The target is a nucleotidyltransferase domain-containing protein: MPSTQPRRKLLTILTPLREYLQQEYQERLDRIILFGSHARDEATDTSDIDVLIVLEDPVNASEELRRTSQFIAQLCLDHNLLISRLFMGRSRFETENSPLLRNIRSDGIVL

The starting binder is a 124-residue nanobody: QVQLQESGGGLVQPGGSLRLSCAASGFTLSGYLMSWVRQAPEKGLEWVSTIGHGAGTTYYKDSVKGRFTVSRDNAKNTLYLQMNSLKPEDAAQYYCARVLFLNIKTGNPEIDLRGQGTQVTVSS

Folding the sequences together gives this model.
Amino acid sequence: MPSTQPRRKLLTILTPLREYLQQEYQERLDRIILFGSHARDEATDTSDIDVLIVLEDPVNASEELRRTSQFIAQLCLDHNLLISRLFMGRSRFETENSPLLRNIRSDGIVL
Amino acid sequence: QVQLQESGGGLVQPGGSLRLSCAASGFTLSGYLMSWVRQAPEKGLEWVSTIGHGAGTTYYKDSVKGRFTVSRDNAKNTLYLQMNSLKPEDAAQYYCARVLFLNIKTGNPEIDLRGQGTQVTVSS
């Protein structure tokens, strides 16, 4: 059992991210899901914070990565952490049958 | 200022139906994850259902899936829980909650605001 309570500590980091994404995308924003080691409470000091951002279709992931890059970089600097983000359309998220997406749908933390 | 107020509880026979309502004031429901949770006398707080912000994706505890439906009326800033095929084990105080996050695997929401609740009683 980990000695740290990463959910509470993560809220101070993920709350500004959620607020930024809600303001940036508004009704286009479908879901924000924390996944990976932080969602499983297995994170180490070097673990990335893995976030899936699901948007209403259509989605150009490269464009959305570029659009959010300055905010993410600043958030990472302010908190001395690494955030790894993925963008995906709702249709793909709901229908793609990959191990990653199955794990996210079953084990993720919805923000 | 910011508050949630539940209503619609009552006494129902097994197999019956109830519709719970939750009026929000001081904030816009559709901007948050909103959940229904319940507490029976000998139990801790139990997650029932969550509706997501924006598009409104819904999540349900397995034991209520197919019987309960969570929904939202954005114009009325009101959350609903339609409960059908009620069982004695569904009897509890039901709370509407604003939620910071939901752990999908465990069904544990992180609640930041909760109403006073409304009582659901199922006569055996």

The site centers on the target's C-terminal loop, G108 to L111, flanked by helix residues R7, L11 and Q22 and the stretch around L29 and R31. The nanobody's CDR3 lies along that loop, pairing backbone to backbone with G108 and V110, while CDR1 and CDR2 touch the loop's end and its neighbors. Numbering runs sequentially along each chain and follows no antibody scheme. All structures and binding effects here are computed predictions, with no laboratory measurement behind them. Each round is compared with the parent, the best design so far.

Round 1 looks at L102V, and the predicted call is reduced binding. In the parent, CDR3 residue L102 forms a backbone hydrogen bond with target V110. With valine, no reliable bound arrangement emerges. Valine has the same backbone atoms to offer, so its shorter side chain, branched right beside the main chain, may support that pairing poorly.

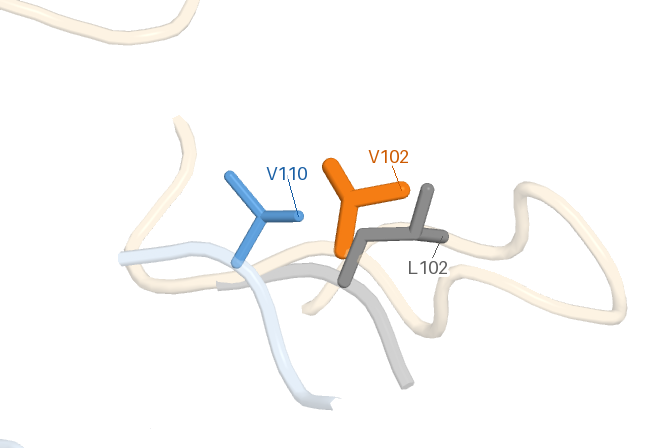
L102V beside target V110, with the old side chain in gray, the new one in orange and target residues in blue. Dashes in these pictures mark polar contacts in a single prediction; the discussion ignores those that don't recur across predictions.

Consider A55I, which is predicted to leave binding about where it is. In CDR2, A55 only grazes target L29 and D30, whereas the larger isoleucine rests against D30. Binder E110 also gains a salt bridge to target R8. These added contacts bring no clear benefit, and the parent stays.

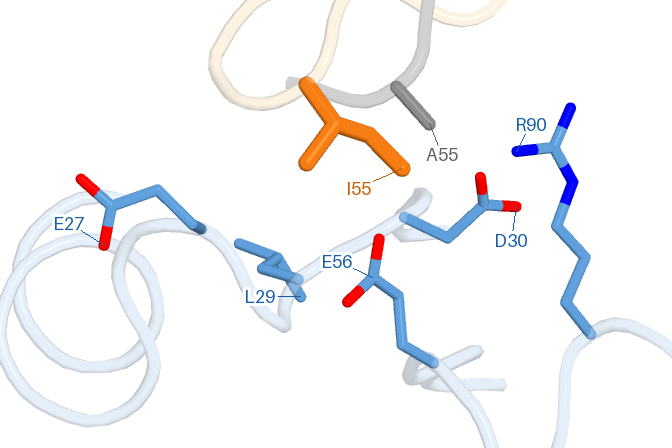
A55I with target E27, L29, D30, E56 and R90.

The L102W variant binds the target better, according to the prediction. Tryptophan keeps the backbone hydrogen bond to target V110 and adds packing against the same residue. Elsewhere, binder K105 gains a backbone hydrogen bond with target S106, while binder Y59 eases away from V110. A broad aromatic ring plausibly covers this hydrophobic spot better than leucine or valine can. L102W is carried forward in the new parent.

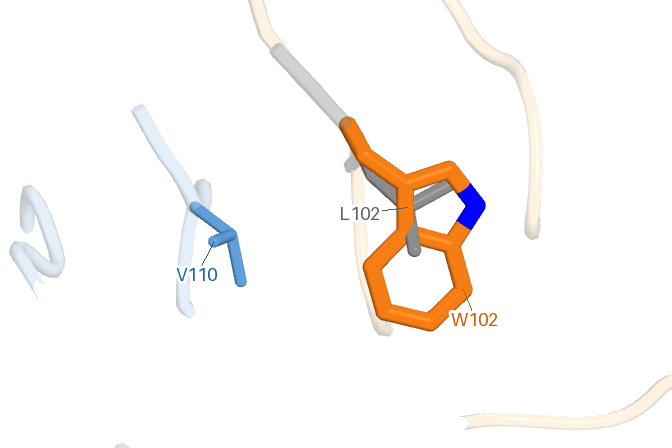
L102W next to target V110.

For G54L/F101D, the computed verdict is a steep decline from the parent. Binder G54 sits lightly against target Q26, E27 and L29, and F101 nestles among target R7, L11 and I109. The double mutant cannot be placed with confidence. Aspartate may be a poor match for that largely greasy patch, or leucine may crowd CDR2, but this round cannot separate the two.

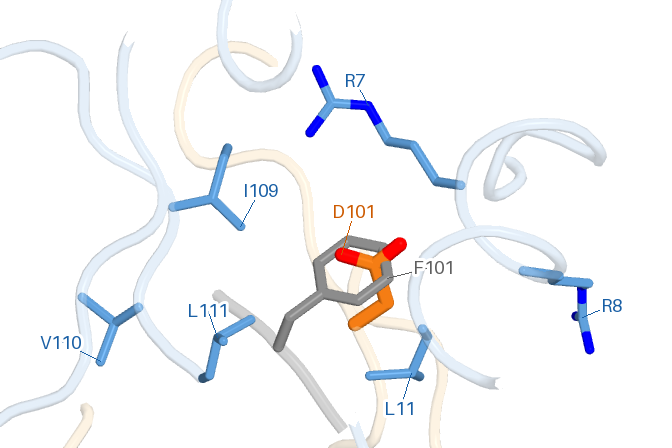
F101D, with the variant laid onto the earlier design's pose, near target R7, L11, I109 and L111.

Against the parent, K105H is predicted to make a much poorer binder. K105 bonds to the backbone of target S106 and leans on D107, and with histidine there is no convincing complex. A long, flexible, positive side chain may suit this acidic edge better than a short, mostly neutral ring.

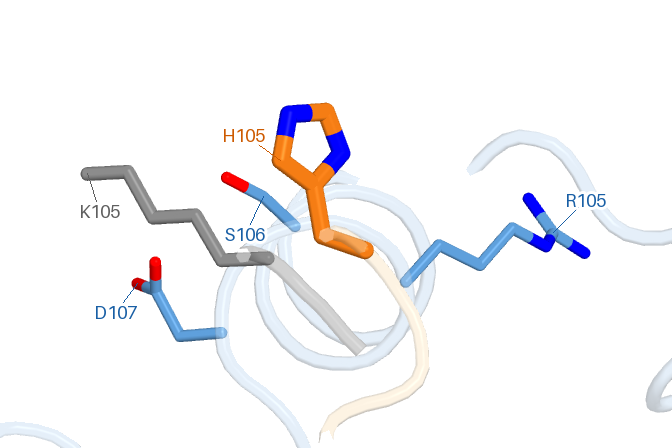
K105H alongside target R105, S106 and D107.

With K105L, predicted affinity is neither clearly gained nor lost. Leucine still lies against target D107, although the hydrogen bond to S106 goes, as does binder N103's contact with target I109. Neither the positive charge nor that bond seems essential, then, and histidine's problem may be its shape. The parent keeps lysine.

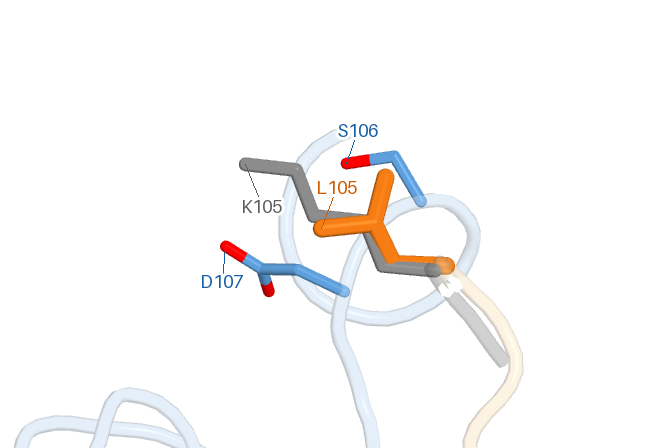
K105L alongside target S106 and D107.

Round 7 tries I104S, and the predicted call is sharply reduced binding. Binder I104 touches target R105, S106, G108 and V110 while pairing with the backbone of G108. The serine variant finds no dependable placement. Small and polar, serine probably gives up the hydrophobic bulk that seats this part of CDR3.

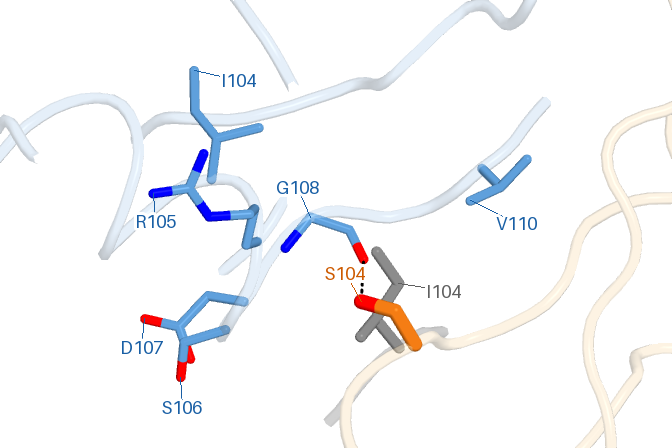
Binder mutation I104S among target residues I104 to G108 and V110.

Take V99N, which is expected to worsen binding. V99, in CDR3, has no consistent contact with the target. Asparagine just brushes target R18, and binder N103 loses its contact with target I109. The cost may be indirect, with valine helping to hold the shape of the loop.

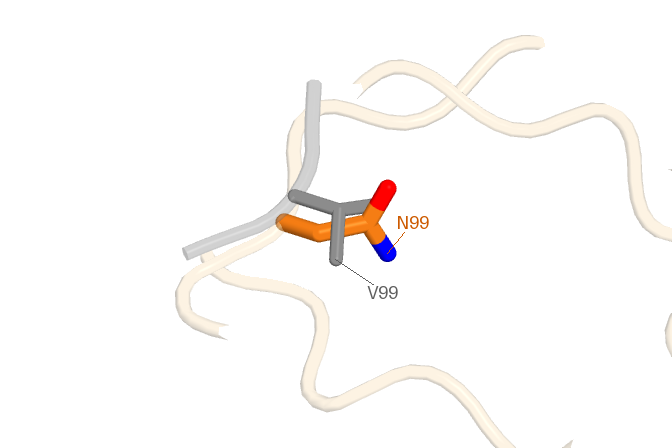
V99N, with no target residue close enough to be drawn.

The G31S/W102I variant is predicted to bind far worse. In CDR1, the backbone hydrogen bond from position 31 switches from target Q22 to R18. I102 retains both the bond and the packing with target V110, but further along CDR3, N103 lets go of target I109, and both I104 and K105 lose target S106. A penalty for replacing the large ring would fit the earlier results at 102, though G31S could contribute too.

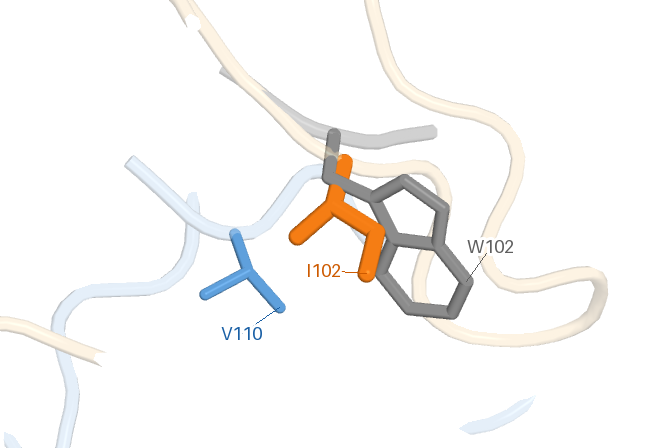
W102I next to target V110.

For Y59F/I104R, the modelled result is a large drop from the parent. Binder Y59 only skims target R31 and V110, while I104 is closely fitted against the terminal loop. Together the mutations leave no trustworthy pose. Putting a charge at 104 plausibly spoils the hydrophobic fit, much as serine seems to, but the loss of the tyrosine hydroxyl at 59 is not tested alone.

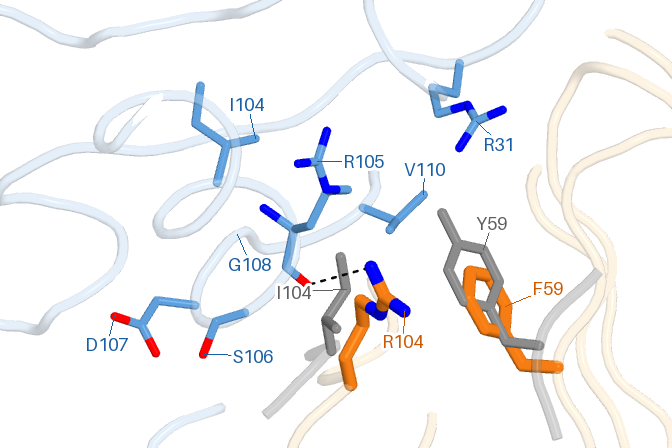
Y59F/I104R with target R31, R105, S106, G108 and V110.

Compared with the parent, Y59V is predicted to give a much weaker binder. The light touch of Y59 on target R31 and V110 gives way to a complex too uncertain to interpret. Those contacts do not explain so large an effect. The aromatic ring may support the nanobody's own binding surface.

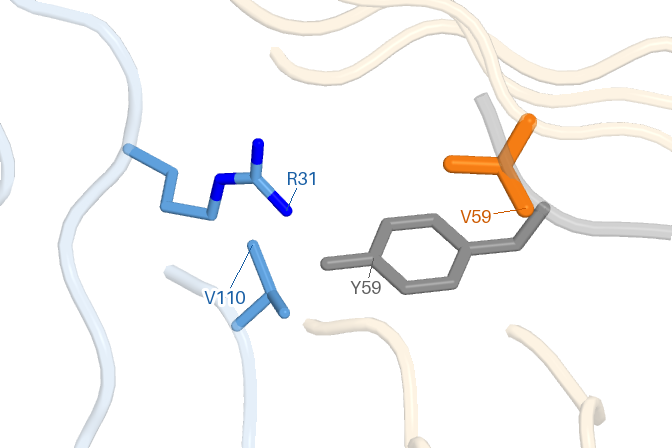
Y59V near target R31 and V110.

As a result of G54L/A55Y, much of the predicted affinity is lost. In the current parent, G54 lies near target Q26, E27 and L29, and A55 bonds to the backbone of target L29 and rests on D30. The variant has no well-defined binding mode. Two bulky residues may be too much for this CDR2 turn. Both variants containing G54L fare badly, though neither isolates it.

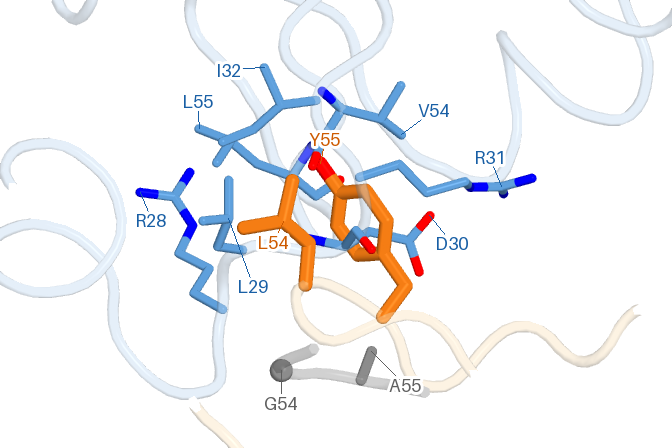
G54L/A55Y, with the variant laid onto the earlier design's pose, near target R28 to I32, V54 and L55.

Round 13 turns to K105I, and the predicted call is greatly reduced binding. Lysine's contacts with target S106 and D107 are replaced by no clear docking at all. Since leucine is tolerated here, lost charge is an unlikely explanation. Isoleucine branches at its first side-chain carbon and histidine carries a rigid ring, so the position may need the more adaptable shape of lysine or leucine.

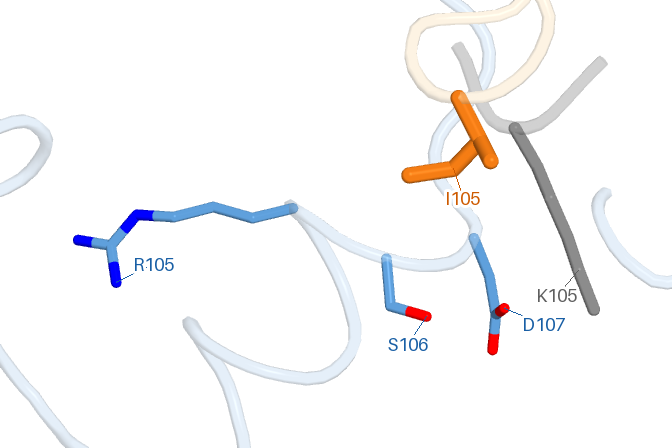
K105I alongside target R105, S106 and D107.

Consider G54A, which leaves modelled binding essentially alone. Of glycine's faint contacts with target Q26, E27 and L29, alanine keeps only E27. Neighboring binder H53 trades target L29 and I32 for contact with R18 and a hydrogen bond to Q22, and binder N103 loses target I109. The gains and losses may roughly cancel, and the parent keeps glycine.

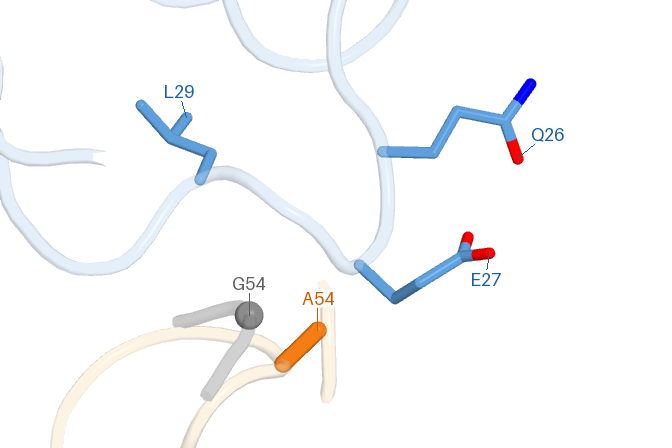
G54A with target Q26, E27 and L29.

The T57Y/L100M variant binds far worse in the prediction. In the parent, T57 hydrogen-bonds to target D30 and lies against R31, while L100 contacts target L11. The variant docks differently: Y57 meets target Y20, E24 and F71, with a backbone hydrogen bond to E24, and M100 grazes target R66. Either mutation could have unsettled the original fit, and the new contacts apparently do not compensate.

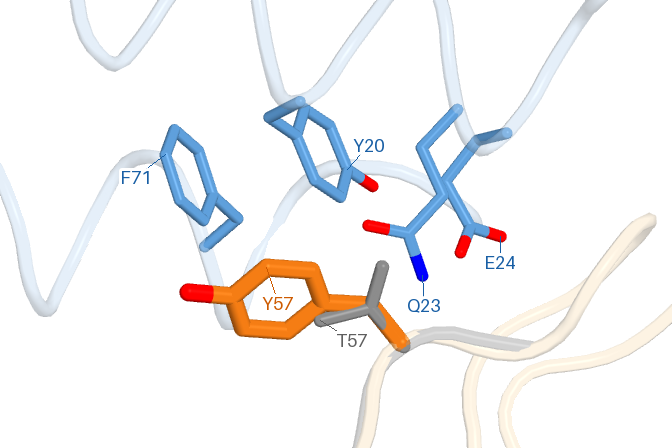
T57Y, with the old binder laid onto the new pose, near target Y20, Q23, E24 and F71.

For L33V/Y59K, the computed verdict is a severe decline from the parent. L33, in CDR1, covers target V110 and L111, and Y59 sits at the margin of target R31 and V110. No credible complex is found for the variant. Valine may fall short of the hydrophobic pair, and lysine removes a ring while bringing positive charge near R31. Either could be responsible.

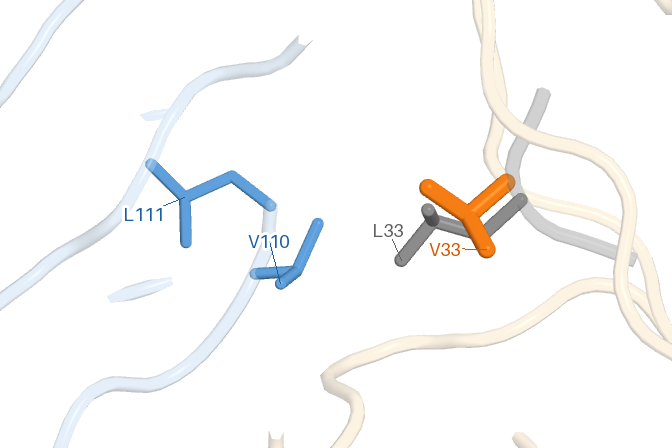
L33V beside target V110 and L111.

Against the parent, S30K/A55K is predicted to leave binding about unchanged. Binder S30 has no stable contact, whereas K30 forms a salt bridge with target E27. K55 exchanges alanine's contacts with target L29 and D30 for a salt bridge to target E56, but also approaches the positive target R90. Binder L45, N108 and P109 pick up contacts at the target's N-terminus. Repulsion and the cost of stripping water from charges may offset the gains, and neither mutation is kept.

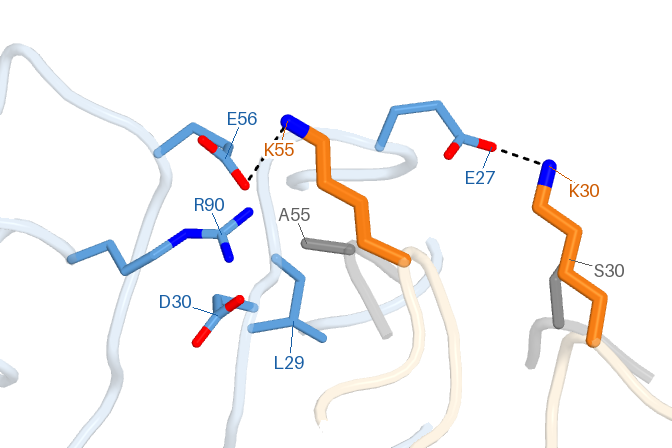
S30K/A55K with target E27, L29, D30, E56 and R90.

With H53F/F101Y, a great deal of predicted affinity is gained. Binder H53 contacts target L29 and I32 and hydrogen-bonds to the backbone of L111. Phenylalanine gives up that bond but fits against L29, R31, I32 and L111 together. Y101 keeps target I109 while losing R7 and L11, and binder T57 loses its bond to target D30. Better filling of the mostly hydrophobic pocket around 53 is a plausible explanation, though neither mutation is tested alone. Both are carried forward.

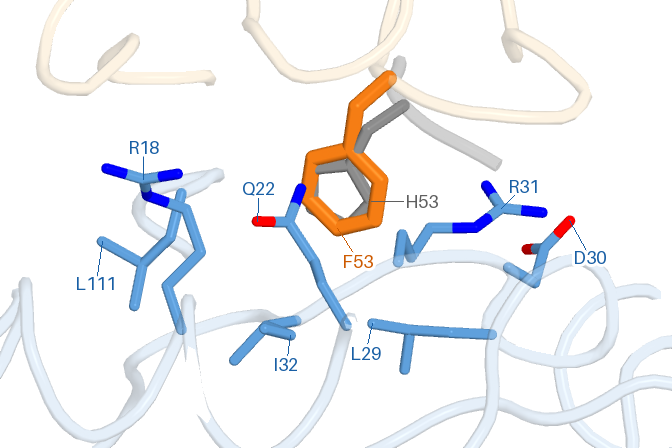
H53F among target R18, Q22, L29, R31, I32 and L111.

The best design overall is H53F/F101Y/L102W, which has a confidently modelled interface and is predicted to bind far better than the start. Its sequence is: QVQLQESGGGLVQPGGSLRLSCAASGFTLSGYLMSWVRQAPEKGLEWVSTIGFGAGTTYYKDSVKGRFTVSRDNAKNTLYLQMNSLKPEDAAQYYCARVLYWNIKTGNPEIDLRGQGTQVTVSS

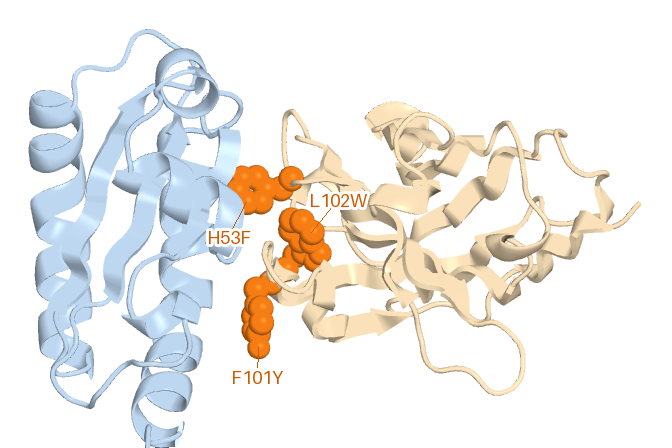
The whole final complex, with the target in pale blue, the binder in pale orange and the side chains that differ from the start as orange spheres.

For this target, the predictions favor a binder that pairs its backbone with the C-terminal loop and surrounds that pairing with hydrophobic side chains. Binder positions 102, 104 and 105 bond to target V110, G108 and S106, respectively. The preferred residues are a large aromatic at 102, a hydrophobic isoleucine at 104, and lysine at 105, where leucine does about as well even without the bond. Phenylalanine at 53 and tyrosine at 101 are favored as a pair, the first against target L29, R31, I32 and L111, and the second joining binder N103 on target I109. Binder G31, L33 and T57 complete the interface, and V99 and Y59 are worth keeping despite their minimal contact.

The predictions argue against valine at 102 or 59, serine at 104, asparagine at 99, and histidine or isoleucine at 105. Charge at 101 or 104 and bulk at 54 or 57 also look risky, though that evidence comes only from double mutants. Extra contacts and salt bridges around the rim bring no clear predicted gain.